Scientist: The target is a bacterial transcriptional activator domain-containing protein from Anaerolineae, and the binder is a nanobody. Both are numbered sequentially along the chains shown, so the nanobody numbers follow no antibody scheme.
Target sequence: MAEDRYTDWVIEMRREIASDFCDLLTLLADVYAALGQYPQAIDAGETALRKDPLLESVYRRLMRYHYCQGEKGQALRVYRDCLKLFEELFGESPTLATRELHQAIAGDQPVDCLAKE
Starting nanobody: QVQLVESGGGLVQPRGSLRLSCAASGFTLDGYLISWYRQAPGKEREMVSTILISKGITNYSDSVKGRFTISRDNAKNTVYLHMNSLKPEDTAVYYCNAGFLSEDPWGQGTQVTVSS

Predicted complex (target, then binder):
Amino acid sequence: MAEDRYTDWVIEMRREIASDFCDLLTLLADVYAALGQYPQAIDAGETALRKDPLLESVYRRLMRYHYCQGEKGQALRVYRDCLKLFEELFGESPTLATRELHQAIAGDQPVDCLAKE
Amino acid sequence: QVQLVESGGGLVQPRGSLRLSCAASGFTLDGYLISWYRQAPGKEREMVSTILISKGITNYSDSVKGRFTISRDNAKNTVYLHMNSLKPEDTAVYYCNAGFLSEDPWGQGTQVTVSS
Repeated sequence: MAEDRYTDWVIEMRREIASDFCDLLTLLADVYAALGQYPQAIDAGETALRKDPLLESVYRRLMRYHYCQGEKGQALRVYRDCLKLFEELFGESPTLATRELHQAIAGDQPVDCLAKE
Repeated sequence: QVQLVESGGGLVQPRGSLRLSCAASGFTLDGYLISWYRQAPGKEREMVSTILISKGITNYSDSVKGRFTISRDNAKNTVYLHMNSLKPEDTAVYYCNAGFLSEDPWGQGTQVTVSS
């Protein structure tokens, strides 16, 4: 009983630490982007996705970072990765926010490079 | 060089079993969506099974649910497709693909033939 509760507590603490780590990486990405350091912002976002590939708002960040540094093709690839992941795992499309960002990028429209996600 | 190599195909009797392997070199499978596809002659390539390794989430096409199981061996950097209760309509070339590399590393595939 006590050992079982201790084990449950450790498992939950590990999940909270992993979530906090992804939140920290996401904040770091936002800071790098505000400083105009897009390669570092991209690295932080990609690291967050390796820990939790379901963080759709991080896909949107990466789309913005690539596009805002002039890499439209890479921004569209990020969307394709997001689309494939959600379609194959869940049979679902990305959210409206992600689809709208994709449409703006695909149509060569300006995007807010520092938009909150 | 990033590469995925499929193996384990062969000729098998109906209701038989096979295990396919998808071995990654040049990268680790962690953080990737790994999918098995198959393509029969004259047909489009179709998804068979997928695994998101970091979350342990799997999915299967309706045609293979209950008969096929996807799994991973972390030590060997390999994903397996365990195929049971095989039918002649499962005859195809089977390919594996890593999610974020969807346009790049298609291997030669491995042929599975289920005799009639």
Where does the nanobody sit?

Colleague: On a mostly helical face of the target. Leu49, Leu85 and Leu89 give it greasy patches, Glu46, Arg50, Asp81, Lys84 and Glu88 surround them with charge, and a loop of Asp52, Pro53 and Leu54 lies alongside. In the starting model, binder Leu33 in CDR1 and Leu52 in CDR2 pack around target Leu89, and binder Lys55 pairs with target Asp52. In CDR3, binder Asn97 hydrogen-bonds to target Lys84 and binder Phe100 lies against target Asp81.

Scientist: How are the edits judged?

Colleague: Nothing here has been measured in a lab; each effect is called from the interface score of a structure prediction model, and the poses are modelled too. Whether any version really binds is unknown.

Scientist: The first step changes two CDR2 residues, Leu52→Ile/Ser54→Tyr. Can that be regarded as beneficial for engaging the target?

Colleague: No, it is predicted to be strongly detrimental, so the start remains the running best. Leu52 packs on target Pro53, Leu54 and Leu89, while Ser54 only grazes Arg50 and Pro53. The variant has no trustworthy pose, so its contacts can't be read. Perhaps the bulky tyrosine fits poorly, but the edits aren't separated.

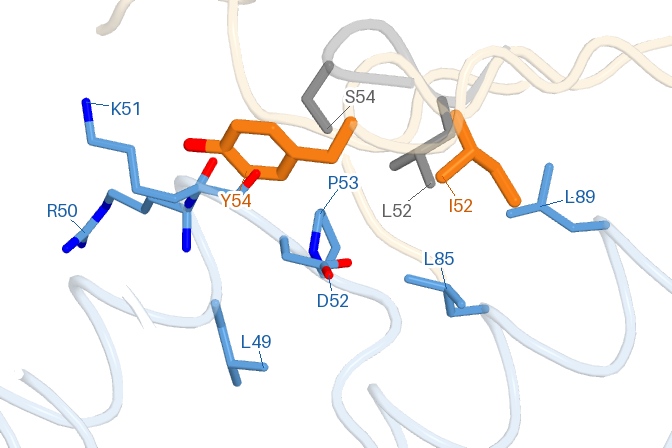
Close-up of Leu52→Ile/Ser54→Tyr laid onto the earlier design's pose, with old side chains gray, new ones orange and target residues, including Arg50, Pro53 and Leu89, blue. Throughout, dashed lines are the polar contacts of just the one model drawn; the description keeps to bonds found in a majority of the models.

Scientist: Next is Phe100→Leu, in CDR3. Is this variant a poorer binder of the target than the running best?

Colleague: No, it is predicted to be an equivalent binder, and the edit isn't kept. Phe100 packs on target Asp81, and its backbone hydrogen-bonds to Arg77. Leu100 gives up both and packs on Pro53 instead. Nearby, binder Leu33 gains target Leu85, and binder Leu101 gains Glu46 and Leu49. The new apolar contacts probably offset the lost ones.

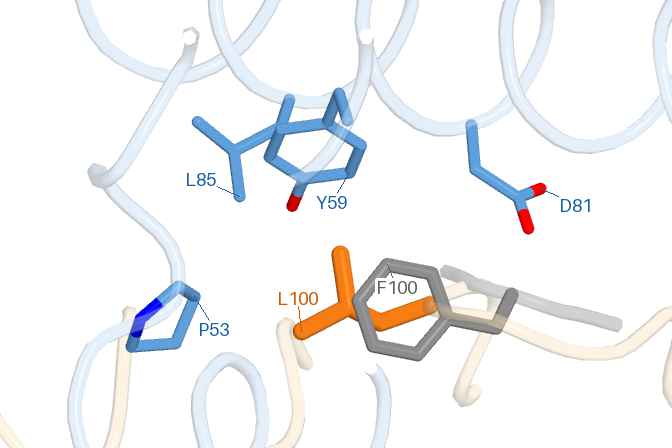
Close-up of Phe100→Leu, with target Pro53, Tyr59, Asp81 and Leu85 drawn.

Scientist: Then Ala98→Gly, also in CDR3. Better, worse or a tie?

Colleague: A tie, by prediction, so the running best stands. Ala98 only brushes target Lys84, and Gly98 has no steady contact. The model also loses the hydrogen bond from binder Asn97 to Lys84 and the packing of binder Leu33 on Glu88. With the score unmoved, those contacts may count for little.

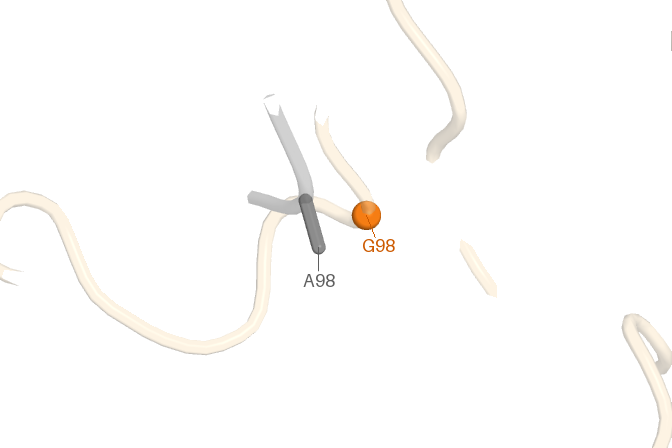
Close-up of Ala98→Gly, with no target residue close enough to be drawn.

Scientist: Suppose the running best acquires Leu52→Lys/Leu101→Phe, one edit in CDR2 and one in CDR3. Which direction would binding move?

Colleague: Sharply downward, according to the prediction, and neither edit is carried forward. Leu52 has its apolar contacts with target Pro53, Leu54 and Leu89; Leu101 has no steady contact to lose. The variant's pose is unreliable. A charged lysine is a likely misfit in that greasy spot, though the pair doesn't prove it.

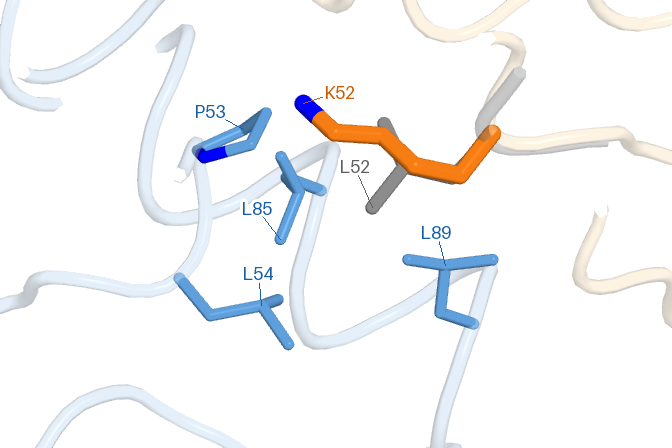
Close-up of Leu52→Lys laid onto the earlier design's pose, with target Pro53, Leu54, Leu85 and Leu89 drawn.

Scientist: If Phe100→Ile/Leu101→Tyr went into CDR3, would the complex be more or less stable?

Colleague: About equally stable, by prediction; the running best is unchanged. Ile100 loses the firm contacts of Phe100 and merely grazes Leu49, Tyr59 and Asp81. Tyr101 makes up ground: its side chain hydrogen-bonds to the backbone of target Glu46 and packs on Glu46 and Leu49, while its backbone hydrogen-bonds to Asp81. Gains at 101 plausibly balance losses at 100.

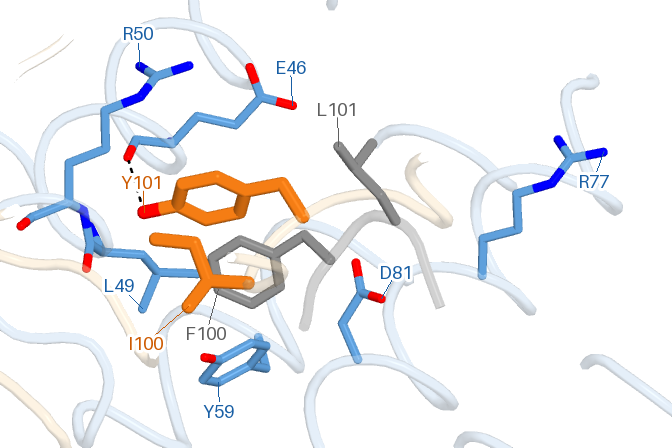
Close-up of Phe100→Ile/Leu101→Tyr, with target Glu46, Leu49, Arg50, Tyr59, Arg77 and Asp81 drawn.

Scientist: How would you classify Ser35→Lys/Ala98→Gln, in CDR1 and CDR3: enhancing, neutral or detrimental to interface affinity?

Colleague: Detrimental, the model predicts, so both edits are dropped. Ser35 hydrogen-bonds to target Glu88, and Ala98 just touches Lys84. No dependable pose comes back for the variant. Lysine's charge could in principle suit Glu88, but its length may be too much where a small serine sits. Which edit does the harm is unresolved.

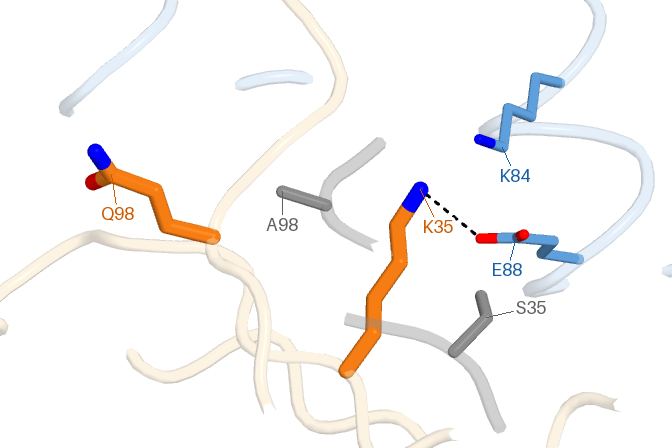
Close-up of Ser35→Lys/Ala98→Gln, with target Lys84 and Glu88 drawn.

Scientist: Leu33→Asn, in CDR1, comes alone. Is it beneficial for engaging the target?

Colleague: No, it is predicted to be heavily detrimental, and the running best is still the start. Leu33 packs on target Lys84, Glu88 and Leu89. The model can't place Asn33 with confidence, but a polar side chain is probably a poor substitute for leucine beside Leu89. With a single edit, the loss belongs to this position.

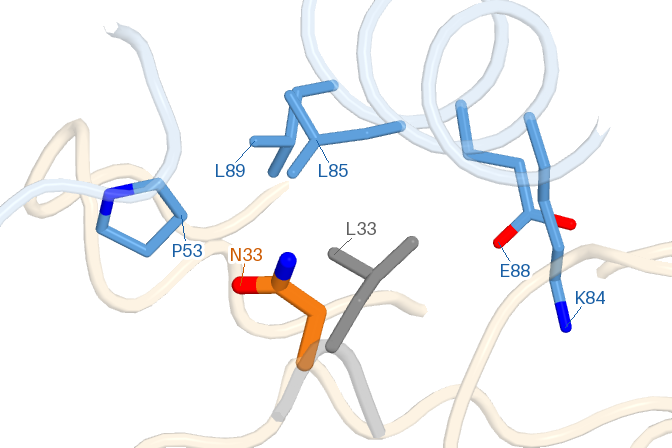
Close-up of Leu33→Asn laid onto the earlier design's pose, with target Pro53, Lys84, Leu85, Glu88 and Leu89 drawn.

Scientist: Now Gly99→Phe/Leu101→Phe, both in CDR3. Is this variant a poorer binder than the running best?

Colleague: No, it is predicted to be a better binder, and both edits are carried forward. Gly99 only skims target Lys84, whereas Phe99 packs on Asp81 and Lys84. Leu101 had no steady contact; Phe101 packs on Glu46, Leu49 and Leu62. Binder Phe100 moves from Asp81 to Leu49 and Arg50, and binder Asp104 forms a salt bridge with Lys84. The likely benefit is the added aromatic surface, shared between the two edits.

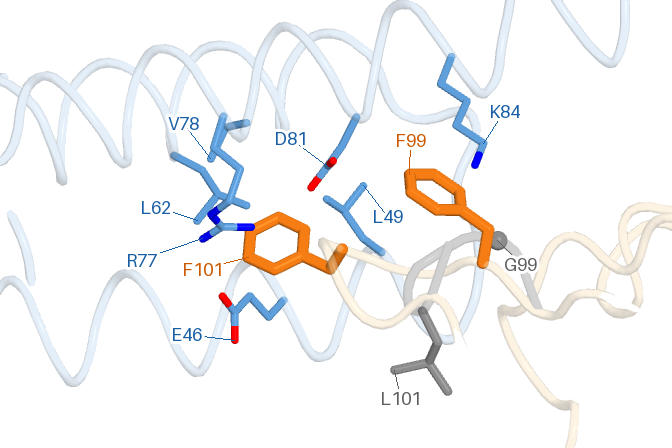
Close-up of Gly99→Phe/Leu101→Phe with the old binder laid onto the new pose, and target Glu46, Leu49, Leu62, Asp81 and Lys84 among the residues drawn.

Scientist: On that new running best, Ser54→Val in CDR2 joins Phe101→Leu, which restores the original residue in CDR3. Better, worse or a tie?

Colleague: Better, by prediction, and both edits are kept. Ser54 barely reached target Lys51 and Pro53; Val54 packs on both. Leu101 holds on to Glu46 but gives up Leu49 and Leu62. Apolar valine probably suits Pro53 better than serine does, though the gain can't be assigned to either edit.

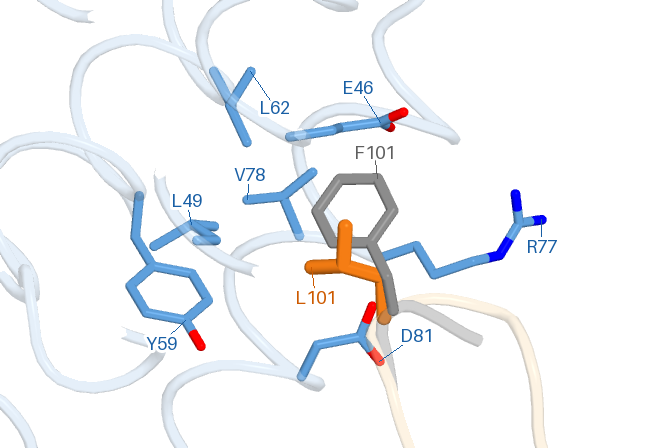
Close-up of Phe101→Leu, with target Glu46, Leu49, Tyr59, Leu62 and Asp81 among the residues drawn.

Scientist: Say the running best then acquires Ile53→Trp, in CDR2. Which way would binding move?

Colleague: Upward, most likely, in the model's estimate, so Trp53 joins the running best. The contacts don't fully explain it. Neither Ile53 nor Trp53 has a steady contact with the target. Binder Gly31 gains a backbone-to-backbone hydrogen bond with target Arg50, while binder Lys55 loses its packing on Leu54. Any benefit of the tryptophan itself is presumably indirect.

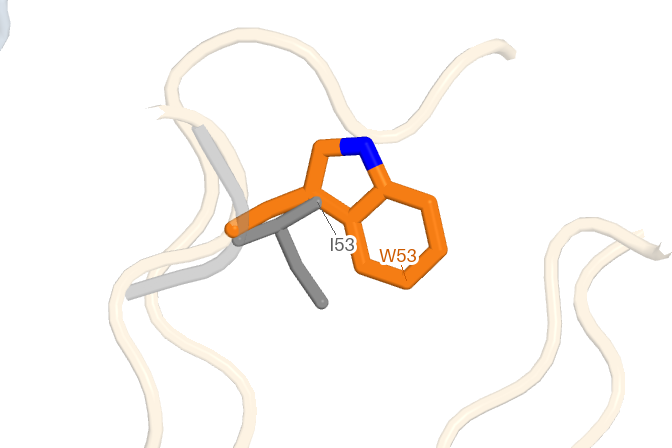
Close-up of Ile53→Trp, with no target residue close enough to be drawn.

Scientist: With Leu52→Met/Asn59→Met, both in CDR2, would the complex be more or less stable?

Colleague: Much less stable, by prediction, so neither is adopted. Met52 keeps target Pro53, Leu54 and Leu89 and even adds Leu85. Met59, however, only grazes Glu88 and Leu89, where Asn59 hydrogen-bonded to the backbone of Glu88 and packed on Leu89. The hydrogen bond from binder Tyr37 to Glu88 goes too. Methionine's inability to replace asparagine's polar contact may matter, but the pair leaves that open.

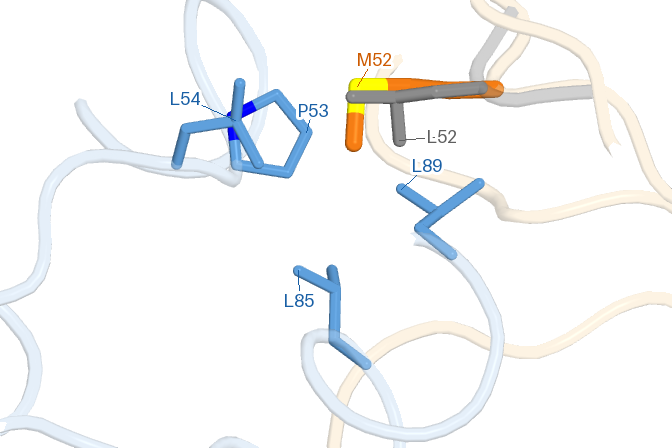
Close-up of Leu52→Met, with target Pro53, Leu54, Leu85 and Leu89 drawn.

Scientist: And Asp104→Asn, in CDR3: enhancing, neutral or detrimental?

Colleague: Neutral, as predicted, and Asp104 stays. Asp104 forms a salt bridge with target Lys84; Asn104, lacking the charge, barely meets it. That salt bridge therefore seems to add little to the predicted binding.

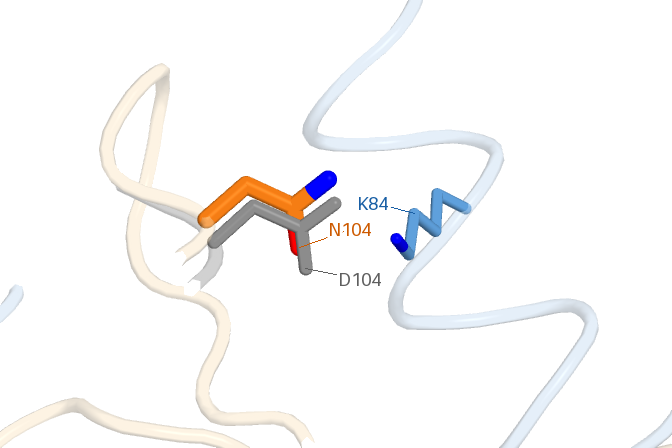
Close-up of Asp104→Asn, with target Lys84 drawn.

Scientist: Can Gly31→Asn/Lys55→Leu, in CDR1 and CDR2, be regarded as beneficial?

Colleague: No, it is predicted to be detrimental, and the running best keeps Gly31 and Lys55. Asn31 packs on target Arg50 but loses the backbone hydrogen bond Gly31 made there. Leu55 packs on Leu54 but abandons the salt bridge with Asp52. Losing that charge pairing is a plausible cost, though the edits were made together.

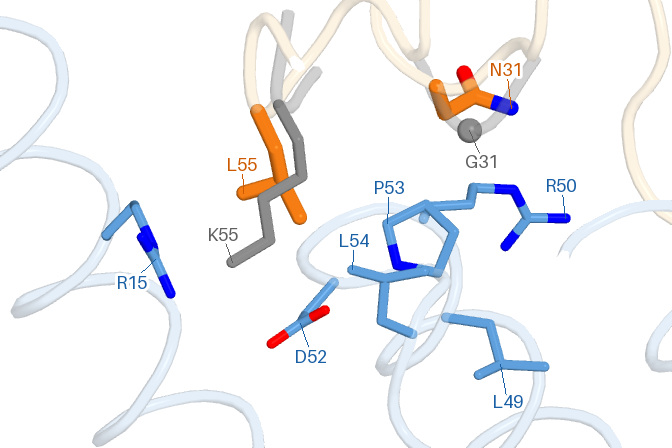
Close-up of Gly31→Asn/Lys55→Leu, with target Arg50, Asp52, Pro53 and Leu54 among the residues drawn.

Scientist: Is the Leu52→Ser/Phe100→Trp variant, edited in CDR2 and CDR3, a poorer binder than the running best?

Colleague: Yes, a far poorer binder by prediction, so both edits are left out. Ser52 has no steady contact, where Leu52 packed on target Pro53, Leu54 and Leu89. Trp100 keeps Arg50 but loses Leu49. Serine is probably too small and polar to replace leucine here, though Trp100 may contribute.

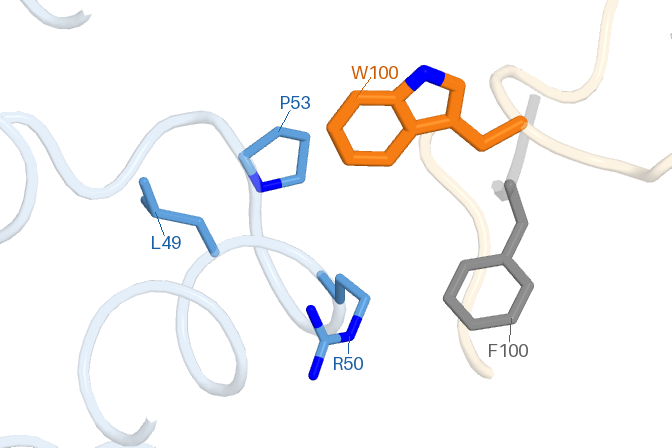
Close-up of Phe100→Trp with the old binder laid onto the new pose, and target Leu49, Arg50 and Pro53 drawn.

Scientist: Tag Leu52→Arg/Phe99→Tyr, again CDR2 with CDR3: better, worse or tie?

Colleague: Worse, and by a wide margin in the prediction; the running best doesn't change. Leu52 has the same apolar contacts as before, and Phe99 packs on target Asp81 and Lys84. The variant's pose can't be trusted, so nothing replaces them on paper. Arginine's charge is a likely mismatch for the greasy spot under residue 52, but Tyr99 isn't cleared.

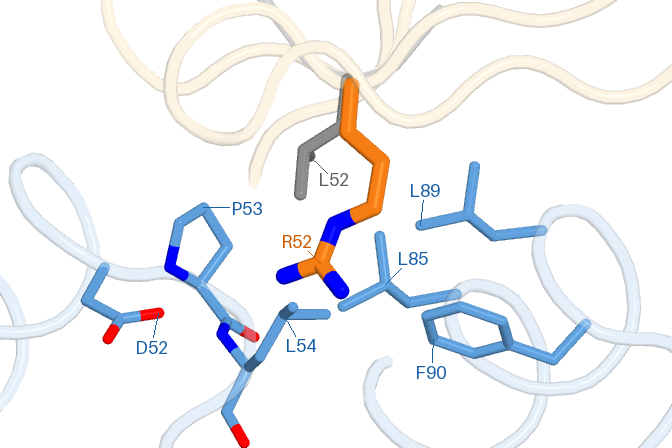
Close-up of Leu52→Arg laid onto the earlier design's pose, with target Asp52, Pro53, Leu54, Leu89 and Phe90 among the residues drawn.

Scientist: If the running best takes on Leu33→Ile/Val54→Ala, in CDR1 and CDR2, which direction would binding move?

Colleague: Downward, most likely, on the model's reckoning, so Leu33 and Val54 remain. Ile33 keeps the contacts of Leu33 with target Leu85, Glu88 and Leu89. Ala54 loses Val54's packing on Lys51 and Pro53, probably because it is too small. That points towards position 54 without proving it.

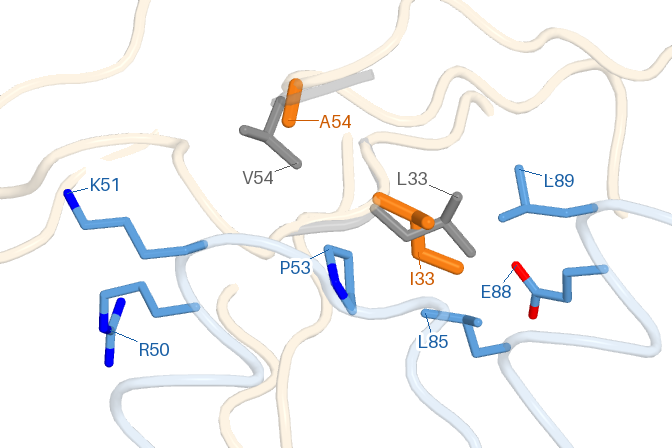
Close-up of Leu33→Ile/Val54→Ala, with target Lys51, Pro53, Leu85, Glu88 and Leu89 among the residues drawn.

Scientist: Would Asn59→Arg/Phe100→Trp, in CDR2 and CDR3, make the complex more or less stable?

Colleague: Less stable, by prediction, and neither edit is taken up. Arg59 retains the hydrogen bond to the backbone of target Glu88 and the packing on Leu89. Trp100 stays on Arg50 but trades Leu49 for Glu46. These contacts don't clearly account for the drop.

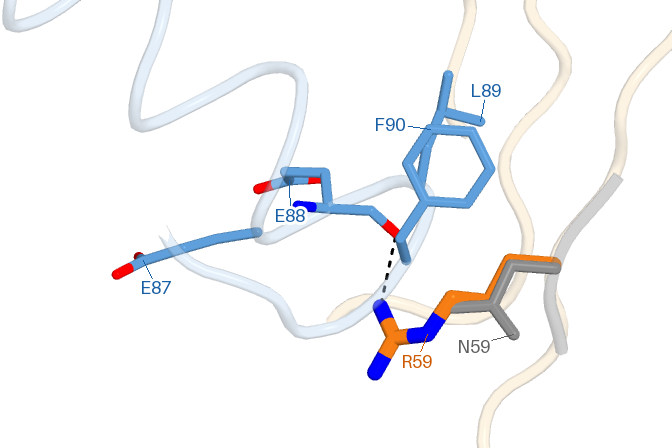
Close-up of Asn59→Arg, with target Glu87, Glu88, Leu89 and Phe90 drawn.

Scientist: Which design is the overall best, then?

Colleague: The one carrying Ile53→Trp, Ser54→Val and Gly99→Phe; residue 101 is back to its original leucine. It is predicted to be far better than the start, with a confidently modelled interface.
Final nanobody: QVQLVESGGGLVQPRGSLRLSCAASGFTLDGYLISWYRQAPGKEREMVSTILWVKGITNYSDSVKGRFTISRDNAKNTVYLHMNSLKPEDTAVYYCNAFFLSEDPWGQGTQVTVSS

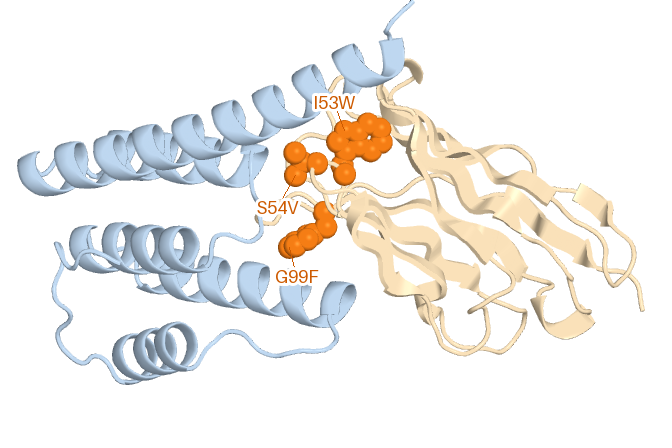
The whole final complex, with the target pale blue, the binder pale orange and the side chains that differ from the start shown as orange spheres.

Scientist: What does this target want from a binder?

Colleague: The predictions favor an apolar core with a few polar anchors. Binder position 52 wants leucine, against target Pro53, Leu54 and Leu89: isoleucine, methionine, serine, lysine and arginine all came with large predicted losses, though always beside another edit. Position 33 also wants an apolar side chain, near Leu85 and Leu89; asparagine alone was costly there.

Scientist: And around that core?

Colleague: Valine at 54 covers Lys51 and Pro53, and phenylalanine at 99 covers Asp81 and Lys84, each supported only through paired edits. Tryptophan at 53 helped by itself, for reasons the contacts leave unclear. Lysine at 55 suits Asp52, and asparagine at 59 suits Glu88's backbone and Leu89; replacements at both lost, but only in pairs.

Scientist: Where is there freedom, and what should be avoided?

Colleague: Leucine at 100, glycine at 98 and asparagine at 104 each tied alone, so those positions look tolerant of at least those changes. Avoid polar or charged side chains at 52 and asparagine at 33. Be wary of tryptophan at 100 and lysine at 35, which appeared only in losing pairs. All of this is what the model prefers, and binding itself remains untested.